# A nanobody against a sigma-70 region 4 domain-containing protein

## The starting complex

The starting design, a 125-residue nanobody, sat against a largely helical surface of its target, an RNA polymerase sigma-70 region 4 domain-containing protein. All structures and binding outcomes described here were computed, not measured.

Target: MTAKERLKELKPLFALMALFEEQRDKDIKLMNAFRNPKLLKGIEEGTAKQLLYLGEKRDKRLAMIATLQDDKQIAVIKARYVEGLSWDEIPDQFGYSRNTVFKLHREALKVLDEQEECHS

Starting nanobody: QVQLVESGGGSVQAGGSLRLSCAASGNTSNILGMGWFRQGPGKEREGVASIDTSDGDTYYTDSVKGRFTISQDNAKNTIYLQMNSLKPEDTAMYFCAGFGLLLLSENLPLFRFYWGRGTQVTVSS

Predicted starting complex, target first:
């Protein structure tokens, strides 16, 4: 699995974790009127286990980004895969040309791919 | 799949009584409890009463304590709501709910609600 493929998993992970948090809050709101502590505890503990599991997967992907040595590469990778900015938005955020952004992105992925081959 | 079917709704004058029933069928082995919710006109759905399937512990919202009683049958597939001293503010669609854990894997539980279609209760002055 390439570095790009692993980084692309961040957006689904963020979305799924947000859905679990939202569902937990809705379930608690519905159950609060009963004041049933066993069911409220079950909701909170079940969601916490799900978020812990997904959070470990998220943290592995985020740790890949932290291995980059070039601050500009880090900024572009975070803007794309963590903040979810489009390829049109990233140049404006940093004052870079579109070509510079694509170059930094390509170079960052090359570094991350080489690191995976060494660690595998 | 869990299926919940309510019955016993209707119209009654203030001070009257009604008894609701909810029968659960399908894969009920993962149901931890059952209960009643209600939704009045222009209001959000709210909890009314619940019963834990395993030990029979009961829980009530404050506005119905002393007036409503939740119970279950011996097979724990049917719950009842005895509603006494009904008030116009009890007018709502009443929904049966089941509360269960879906195990996505041995250590990854997911809490789930199962809902009935509802039965209307109308209390006139």
């Amino acid at each position: 699995m390439t570095a790009k493929e692993r980084l692309k998993e961040l957006k689904p992970l963020f979305a799924l974790m947000a859905l679990f948090e939202e569902q937990r809050d809705k379930d608690i709101k519905l159950m609060n009127a009963f004041r049933n502590p066993k069911l409220l505890k079950g909701i909170e503990e079940g969601t916490a286990k799900q978020l812990l599991y997904l959070g470990e997967k998220r943290d592995k992907r985020l740790a890949m980004i932290a291995t980059l040595q070039d601050d500009k590469q880090i900024a572009v990778i975070k803007a794309r895969y963590v903040e979810g900015l489009s390829w049109d938005e990233i140049p404006d955020q940093f004052g870079y040309s579109r070509n510079t952004v694509f170059k930094l992105h390509r170079e960052a992925l090359k570094v991350l791919d080489e690191q995976e081959e060494c660690h595998s | 799949q869990v299926q919940l079917v309510e019955s016993g709704g209707g119209s009654v004058q203030a001070g009257g009584s009604l008894r609701l029933s909810c029968a659960a069928s399908g894969n009920t082995s993962n149901i931890l409890g059952m209960g009643w919710f209600r939704q009045g006109p222009g209001k959000e759905r709210e909890g009314v009463a619940s019963i834990d399937t395993s030990d029979g512990d009961t829980y009530y919202t404050d506005s119905v304590k002393g007036r409503f009683t939740i119970s279950q049958d011996n097979a724990k597939n049917t719950i009842y709501l005895q509603m006494n001293s009904l008030k116009p503010e009890d007018t709502a669609m009443y929904f049966c709910a089941g509360f269960g854990l879906l195990l996505l894997s041995e250590n990854l539980p997911l809490f789930r609600f199962y809902w009935g279609r509802g039965t209307q209760v109308t209390v006139s002055s």

Residues are numbered sequentially along each chain, without an antibody numbering scheme. The nanobody's CDR2 loop held Asp52, Asp55 and Asp57 against target Lys38, while its framework residue Phe37 rested on target Leu30 and Phe34. The long CDR3 loop laid hydrophobic side chains across target Phe20, Met31, Ile43 and Tyr53. Each step mutated the reference, meaning the best nanobody so far.

## CDR2 and the contact with target Gln50

The first step was Ser50Ile + Asp52Trp + Asp57Trp + Tyr59Thr. Both aspartates had formed salt bridges with target Lys38, and Asp52 had hydrogen-bonded to target Asn36. Ser50 and Tyr59 had touched target Phe34, with Tyr59 also covering Asn36 and Pro37. Owing to these mutations, the predicted complex weakened, and they were dropped. No reliable pose emerged; replacing charge partners with bulky rings was a plausible cause.

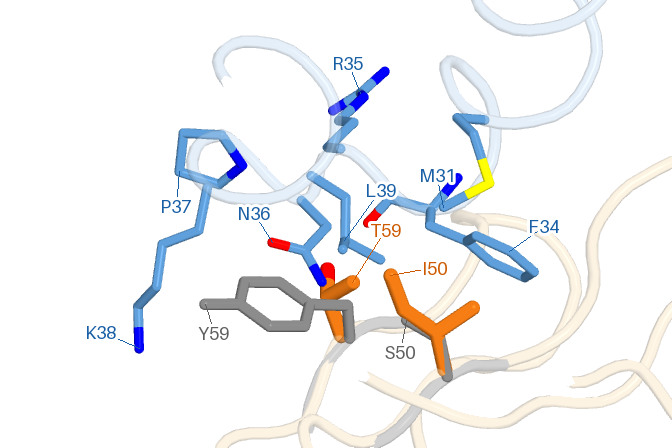
Tyr59Thr and Ser50Ile overlaid on the earlier pose near target Phe34, Asn36 and Pro37, with old side chains gray, new ones orange and target residues blue. Each close-up shows one of several predicted models, with close polar atoms joined by dashes; the text counts only contacts that most of the models share.

Pro109Phe changed a CDR3 residue that had leaned on target Lys49 and made a backbone hydrogen bond to target Gln50. The variant behaved in the model as a greatly improved binder and became the reference. Phe109 kept that bond and packed against Gln50. The pose shifted: binder Gly47 and Ser50 gained hydrogen bonds to the backbone of target Ala33 and Phe34, respectively, while binder Leu108 lost its bond to Gln50. The benefit probably involved this reseating as well as the new ring.

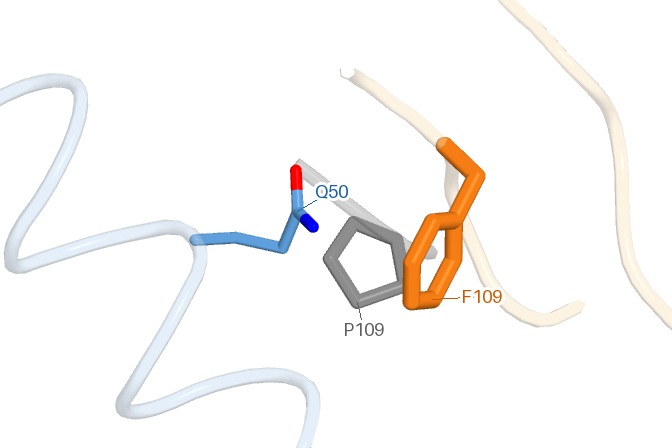
Pro109Phe beside target Gln50, with the old binder overlaid on the new pose.

Asp52Trp alone removed the carboxylate that had engaged target Asn36 and Lys38. Predicted binding went down sharply, and Asp52 was retained. The variant could not be placed with confidence. A large, neutral indole seemed poorly suited to this polar, charged site.

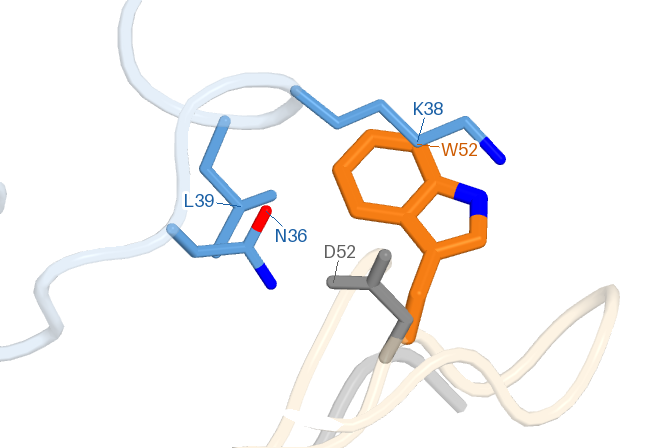
Asp52Trp near target Asn36, Lys38 and Leu39.

## CDR1 and the CDR3 loop

The next step combined Leu32Phe + Gly33Pro + Phe109Ile + Phe111Gly. The two CDR1 residues had only grazed target Leu39, whereas Phe109 and Phe111 had packed on target Gln50 and Ile43, respectively. Under these mutations, modelled affinity moved steeply downward, and none was kept. Phe32 and Pro33 both settled against Leu39, but Ile109 retained only the backbone bond and Gly111 left Ile43. The lost aromatic packing may have outweighed the added CDR1 contact.

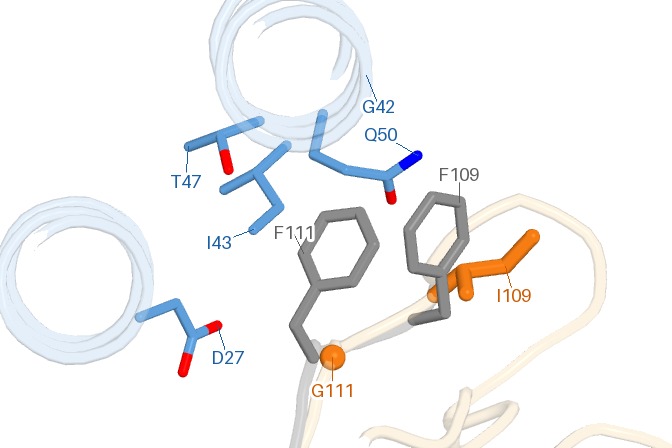
Phe111Gly and Phe109Ile near target Ile43 and Gln50.

Leu32Ala shortened a side chain that had brushed target Leu39. Versus the reference, this variant was predicted to be the weaker binder and was set aside. Ala32 still skimmed Leu39, binder Phe111 gained target Gly42, and binder Asp52 lost its hydrogen bond to target Asn36. These small changes offered no clear explanation.

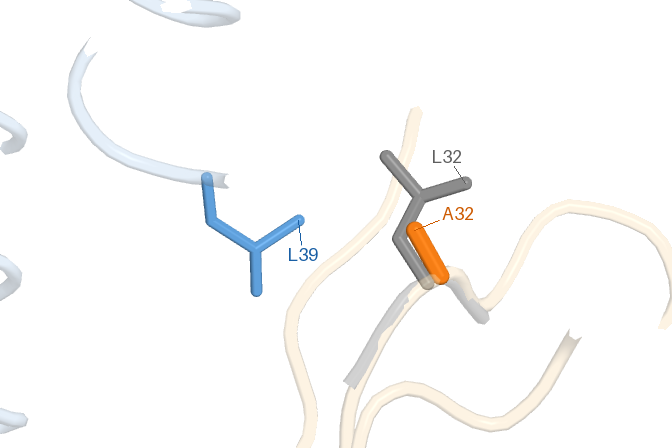
Leu32Ala beside target Leu39.

In Leu101Arg + Asn107Arg, the leucine had made no lasting target contact and the asparagine had only approached target Gln50. Owing to this pair, the computed complex strengthened, giving a new reference. Arg107 lay against target Tyr53, while Arg101 remained unengaged. Arginine's long chain and flat, charged tip suit aromatic rings, although neither mutation was tested alone. Binder Asp52 again lost its bond to target Asn36, which therefore appeared dispensable.

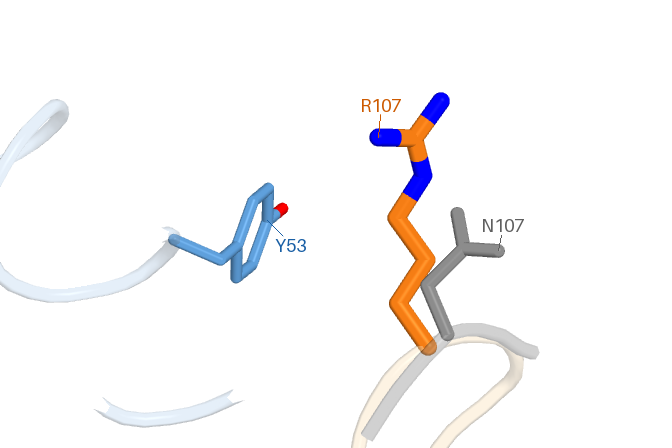
Asn107Arg beside target Tyr53.

Gly33Asp + Phe109His altered the glycine at the edge of target Leu39 and the ring against target Gln50. The variant behaved as a severely compromised binder in the prediction and was discarded. Yet His109 preserved both packing and backbone bond, and Asp33 hydrogen-bonded to target Asn36 while touching Phe34 and Leu39. Pressing a charge against those hydrophobic residues may have cost more than the bond returned, though the histidine could also have contributed.

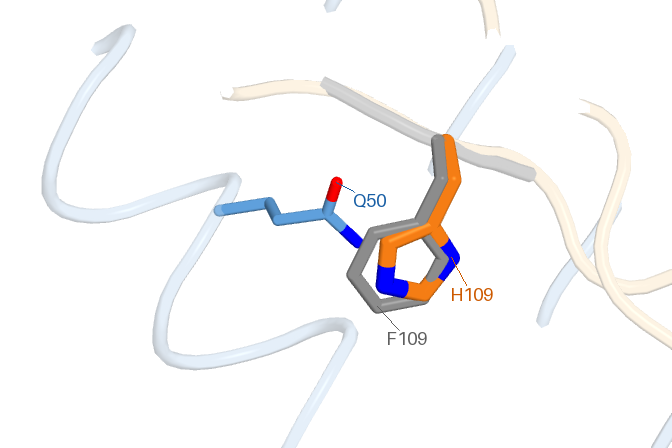
Phe109His beside target Gln50.

Asp52Thr + Leu104Phe + Phe109Leu + Phe111Tyr followed. The old residues had engaged, in order, target Lys38, Phe20, Gln50 and the Gly42, Ile43 and Gly46 patch. With this set, predicted binding went down, and the reference stood. Thr52 traded the salt bridge for a hydrogen bond to target Asn36, and Phe104 moved to target Leu16. Leu109 kept only its backbone bond, and Tyr111 only Ile43. Any of these losses could have mattered.

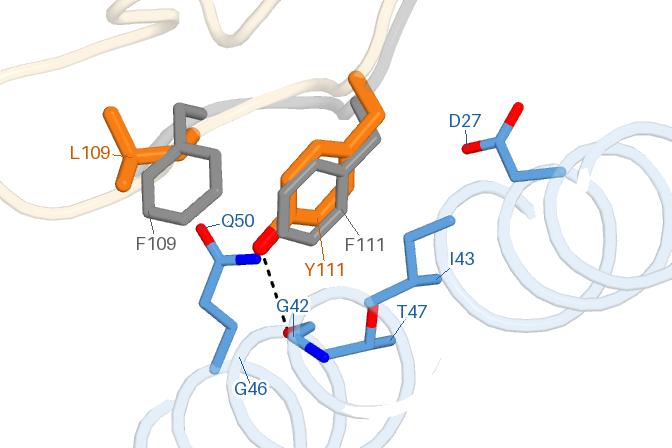
Phe111Tyr and Phe109Leu near target Gly42, Ile43, Gly46 and Gln50.

## The margins and middle of the interface

Leu103Pro replaced a CDR3 residue with no consistent target contact. Under this mutation, expected affinity hardly moved, and it was not carried into the next step. Pro103 also stayed clear of the target, and the loop apparently tolerated its more constrained backbone.

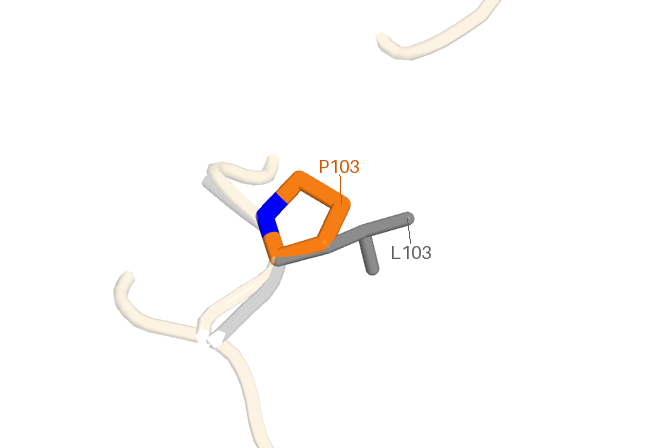
Leu103Pro, with no target residue close enough to be drawn.

Gly35Ser + Asp55Gln + Phe99Tyr + Leu104Phe spanned all three loops. Gly35 had lightly touched target Phe34, Asp55 had paired with target Lys38, Phe99 had covered target Met31, Leu39 and Ile43, and Leu104 had met target Phe20. Versus the reference, the variant was predicted to bind far more weakly and was rejected. It had no dependable pose. A lost charge pair and a hydroxyl pushed into hydrophobic surroundings were both possible causes.

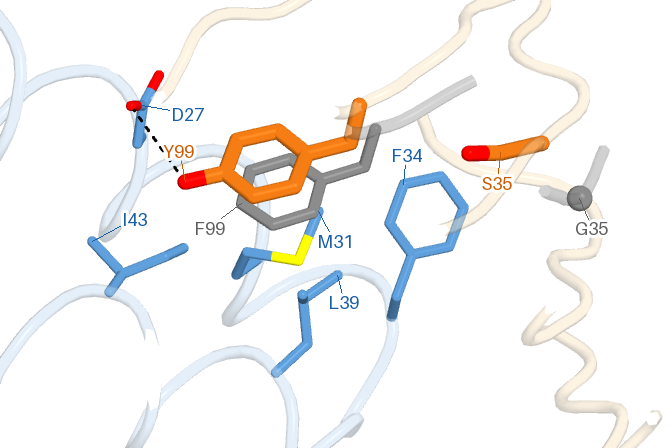
Phe99Tyr and Gly35Ser near target Met31, Phe34, Leu39 and Ile43.

Thr53Ser trimmed a methyl group from a CDR2 residue that had not engaged the target. The modelled complex stayed about as strong as before, and the reference kept threonine. Ser53 made no stable contact either, so the methyl probably contributed little.

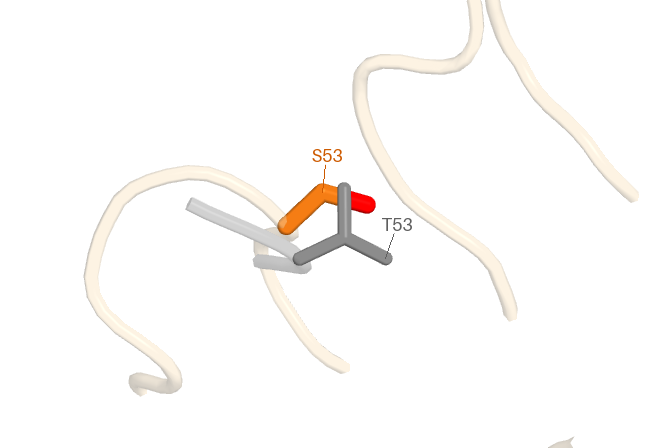
Thr53Ser, with no target residue near enough to be shown.

Gly33Ala added a methyl group where glycine had grazed target Leu39. This variant behaved computationally as a binder roughly equivalent to the reference and did not replace it. Ala33 just reached target Asn36 and Leu39, suggesting room for a small neutral group but little reward.

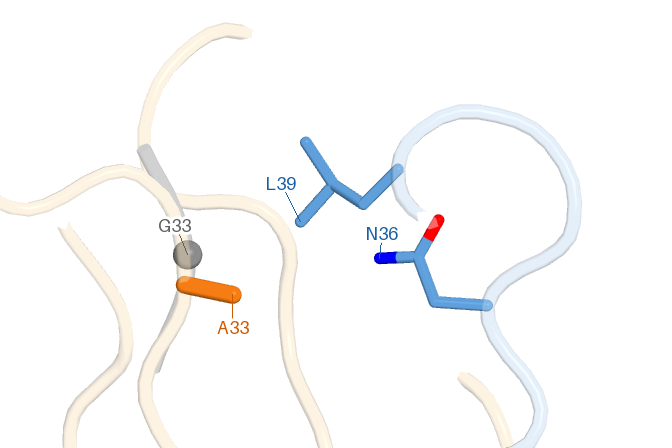
Gly33Ala beside target Asn36 and Leu39.

Asp52Trp was then tried in the arginine-bearing reference, where Asp52 had been salt-bridged to target Lys38. Predicted binding went down heavily, and the aspartate stayed. This time a pose was obtained, with Trp52 against target Leu39. That hydrophobic contact apparently could not compensate for the lost charge pair and added bulk.

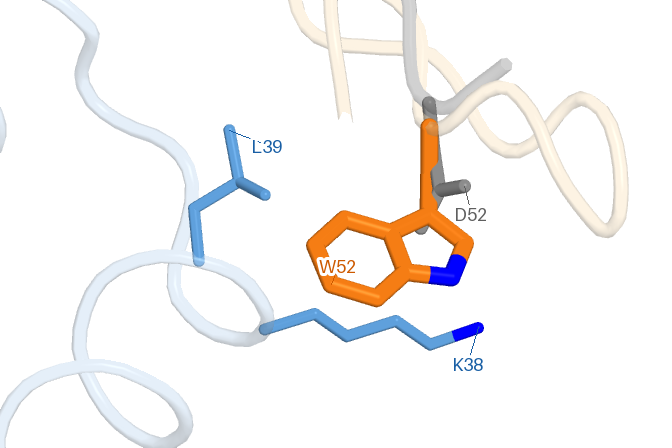
Asp52Trp beside target Lys38 and Leu39.

Tyr59Gln + Phe111Lys exchanged two aromatic residues. Tyr59 had covered target Arg35, Asn36 and Pro37, and Phe111 had lain on target Gly42, Ile43 and Gly46. Under this pair, computed affinity moved far downward, and both were abandoned. No convincing pose was found. Glycines leave a shallow patch on a helix that suits a flat ring, and a charged lysine was probably a poor substitute, though the tyrosine's share was unknown.

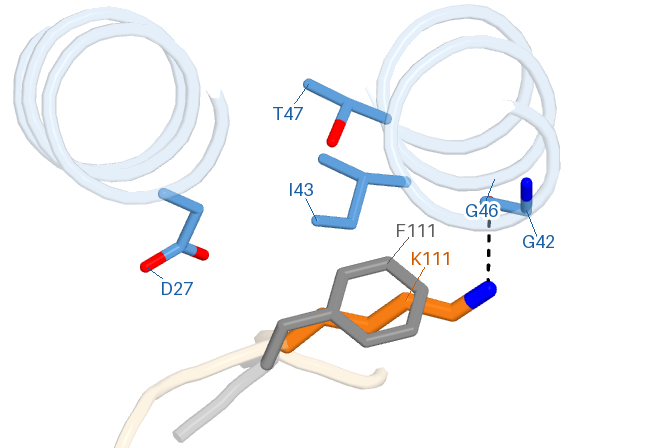
Phe111Lys near target Gly42, Ile43 and Gly46.

## The surfaces around target Met31 and Tyr53

In Ser50Leu + Leu102Arg + Leu103Pro + Arg112Ala, only Ser50 had held a steady contact, packing on target Phe34 and hydrogen-bonding to its backbone. Versus the reference, this variant was predicted to be the stronger binder and took its place. Leu50 gave up the hydrogen bond but reached both target Met31 and Phe34. Ala112 brushed target Gln23 and Asp27, while Arg102 and Pro103 remained unengaged. Nearby packing rearranged, with binder Thr61 regaining target Ala33 and binder Tyr59 leaving target Pro37. Leucine's fit to a hydrophobic patch was a plausible reason, but it was never isolated.

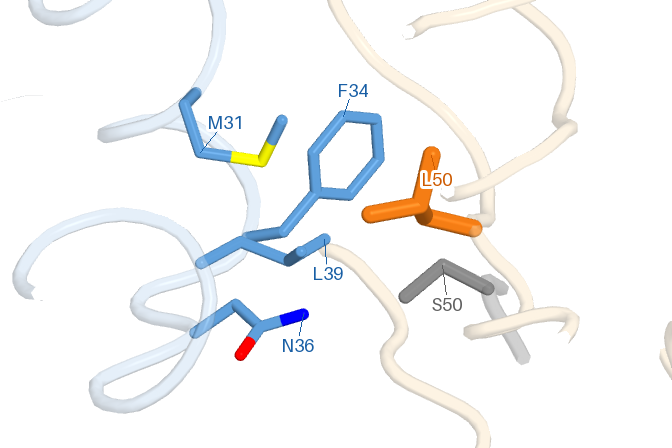
Ser50Leu beside target Met31 and Phe34.

Ala112Tyr + Phe113Ser enlarged the residue skimming target Gln23 and Asp27 and shrank the one resting on target Asp27, Leu30 and Met31. Owing to this pair, the predicted complex weakened greatly, and the reference was unchanged. The pose became uncertain. Serine could hardly cover the same hydrophobic surface, and tyrosine may have crowded its neighbors.

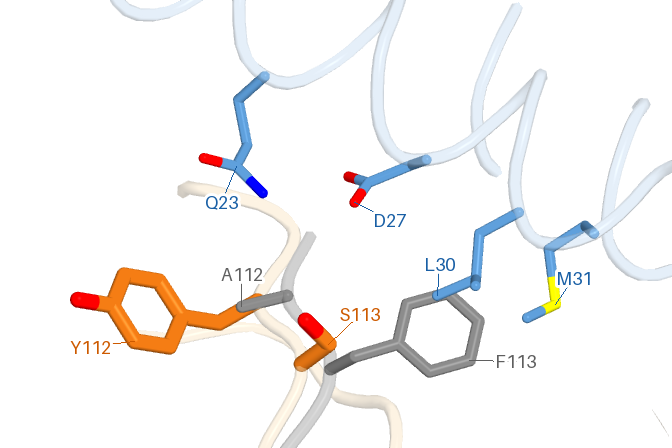
Phe113Ser and Ala112Tyr near target Gln23, Asp27, Leu30 and Met31.

Arg107Trp + Phe109Leu replaced the partners of target Tyr53 and Gln50, respectively. The variant behaved in the model as a badly compromised binder and was not adopted. No trustworthy pose resulted. Leucine at 109 had earlier failed to pack on Gln50, and rigid tryptophan may not have followed arginine's path to Tyr53.

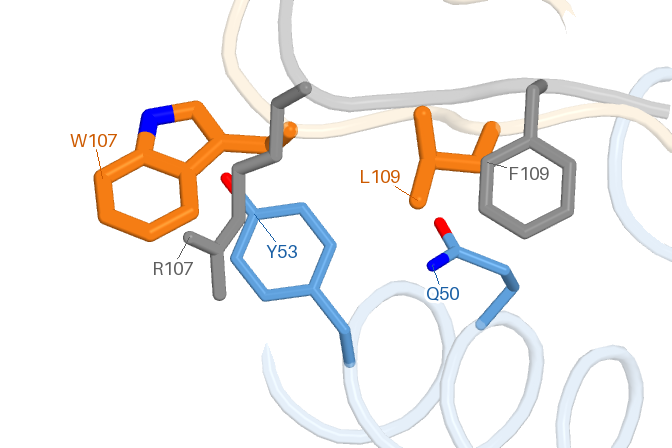
Phe109Leu and Arg107Trp near target Gln50 and Tyr53.

Leu50Asn + Ser54Asn + Leu108Val + Phe113Met altered both flanks of the site. Leu50 had touched target Met31 and Phe34, and Ser54 had grazed target Lys38. Leu108 had spanned target Phe20, Gln50 and Tyr53, while Phe113 had covered target Asp27, Leu30 and Met31. Predicted binding went down sharply, and the set was dropped. Asn50 hydrogen-bonded to target Phe34 and Asn36 but left Met31. Asn54 made no lasting contact, Val108 lost Gln50, and Met113 lost Asp27. The new polar bonds apparently did not repay the reduced packing.

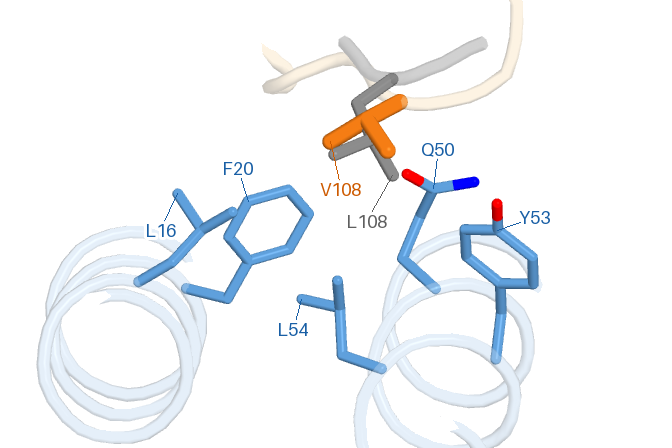
Leu108Val near target Phe20, Gln50 and Tyr53.

## What the target wanted from a binder

The best design carried Ser50Leu + Leu101Arg + Leu102Arg + Leu103Pro + Asn107Arg + Pro109Phe + Arg112Ala. It was predicted to bind far better than the start, with moderate confidence in its interface.

Final nanobody: QVQLVESGGGSVQAGGSLRLSCAASGNTSNILGMGWFRQGPGKEREGVALIDTSDGDTYYTDSVKGRFTISQDNAKNTIYLQMNSLKPEDTAMYFCAGFGRRPLSERLFLFAFYWGRGTQVTVSS

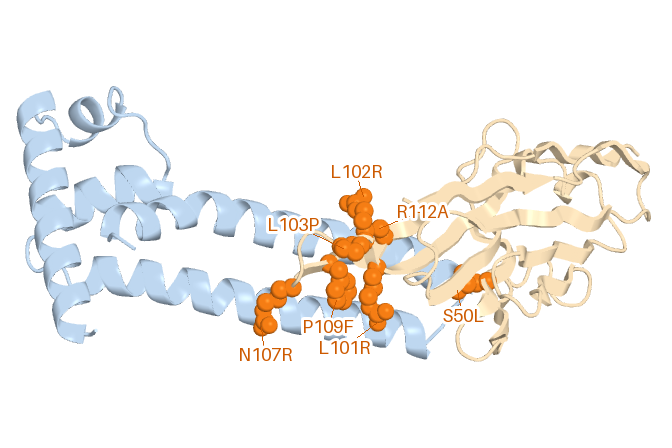
The final complex, with the target pale blue, the binder pale orange and side chains that differ from the start as orange spheres.

The predictions favored broad hydrophobic coverage from CDR3. Binder Phe99 and Phe113 covered the surface around target Met31, Phe111 lay over target Gly42, Ile43 and Gly46, and leucines 104, 108 and 110 gathered at target Phe20. Phenylalanine at 109, against target Gln50, gave the only gain traceable to a single mutation. Arginine at 107 beside target Tyr53, and leucine at 50 beside target Met31 and Phe34, were favored as parts of combinations.

In CDR2, the predictions favored aspartates facing target Lys38, with the clearest evidence at binder position 52. Positions 53 and 103 tolerated the changes tried, and position 33 accepted alanine. The predictions argued against tryptophan at 52, alanine at 32 and, on the evidence of combined mutations, replacing the CDR3 phenylalanines or trading close packing for extra hydrogen bonds to target Asn36.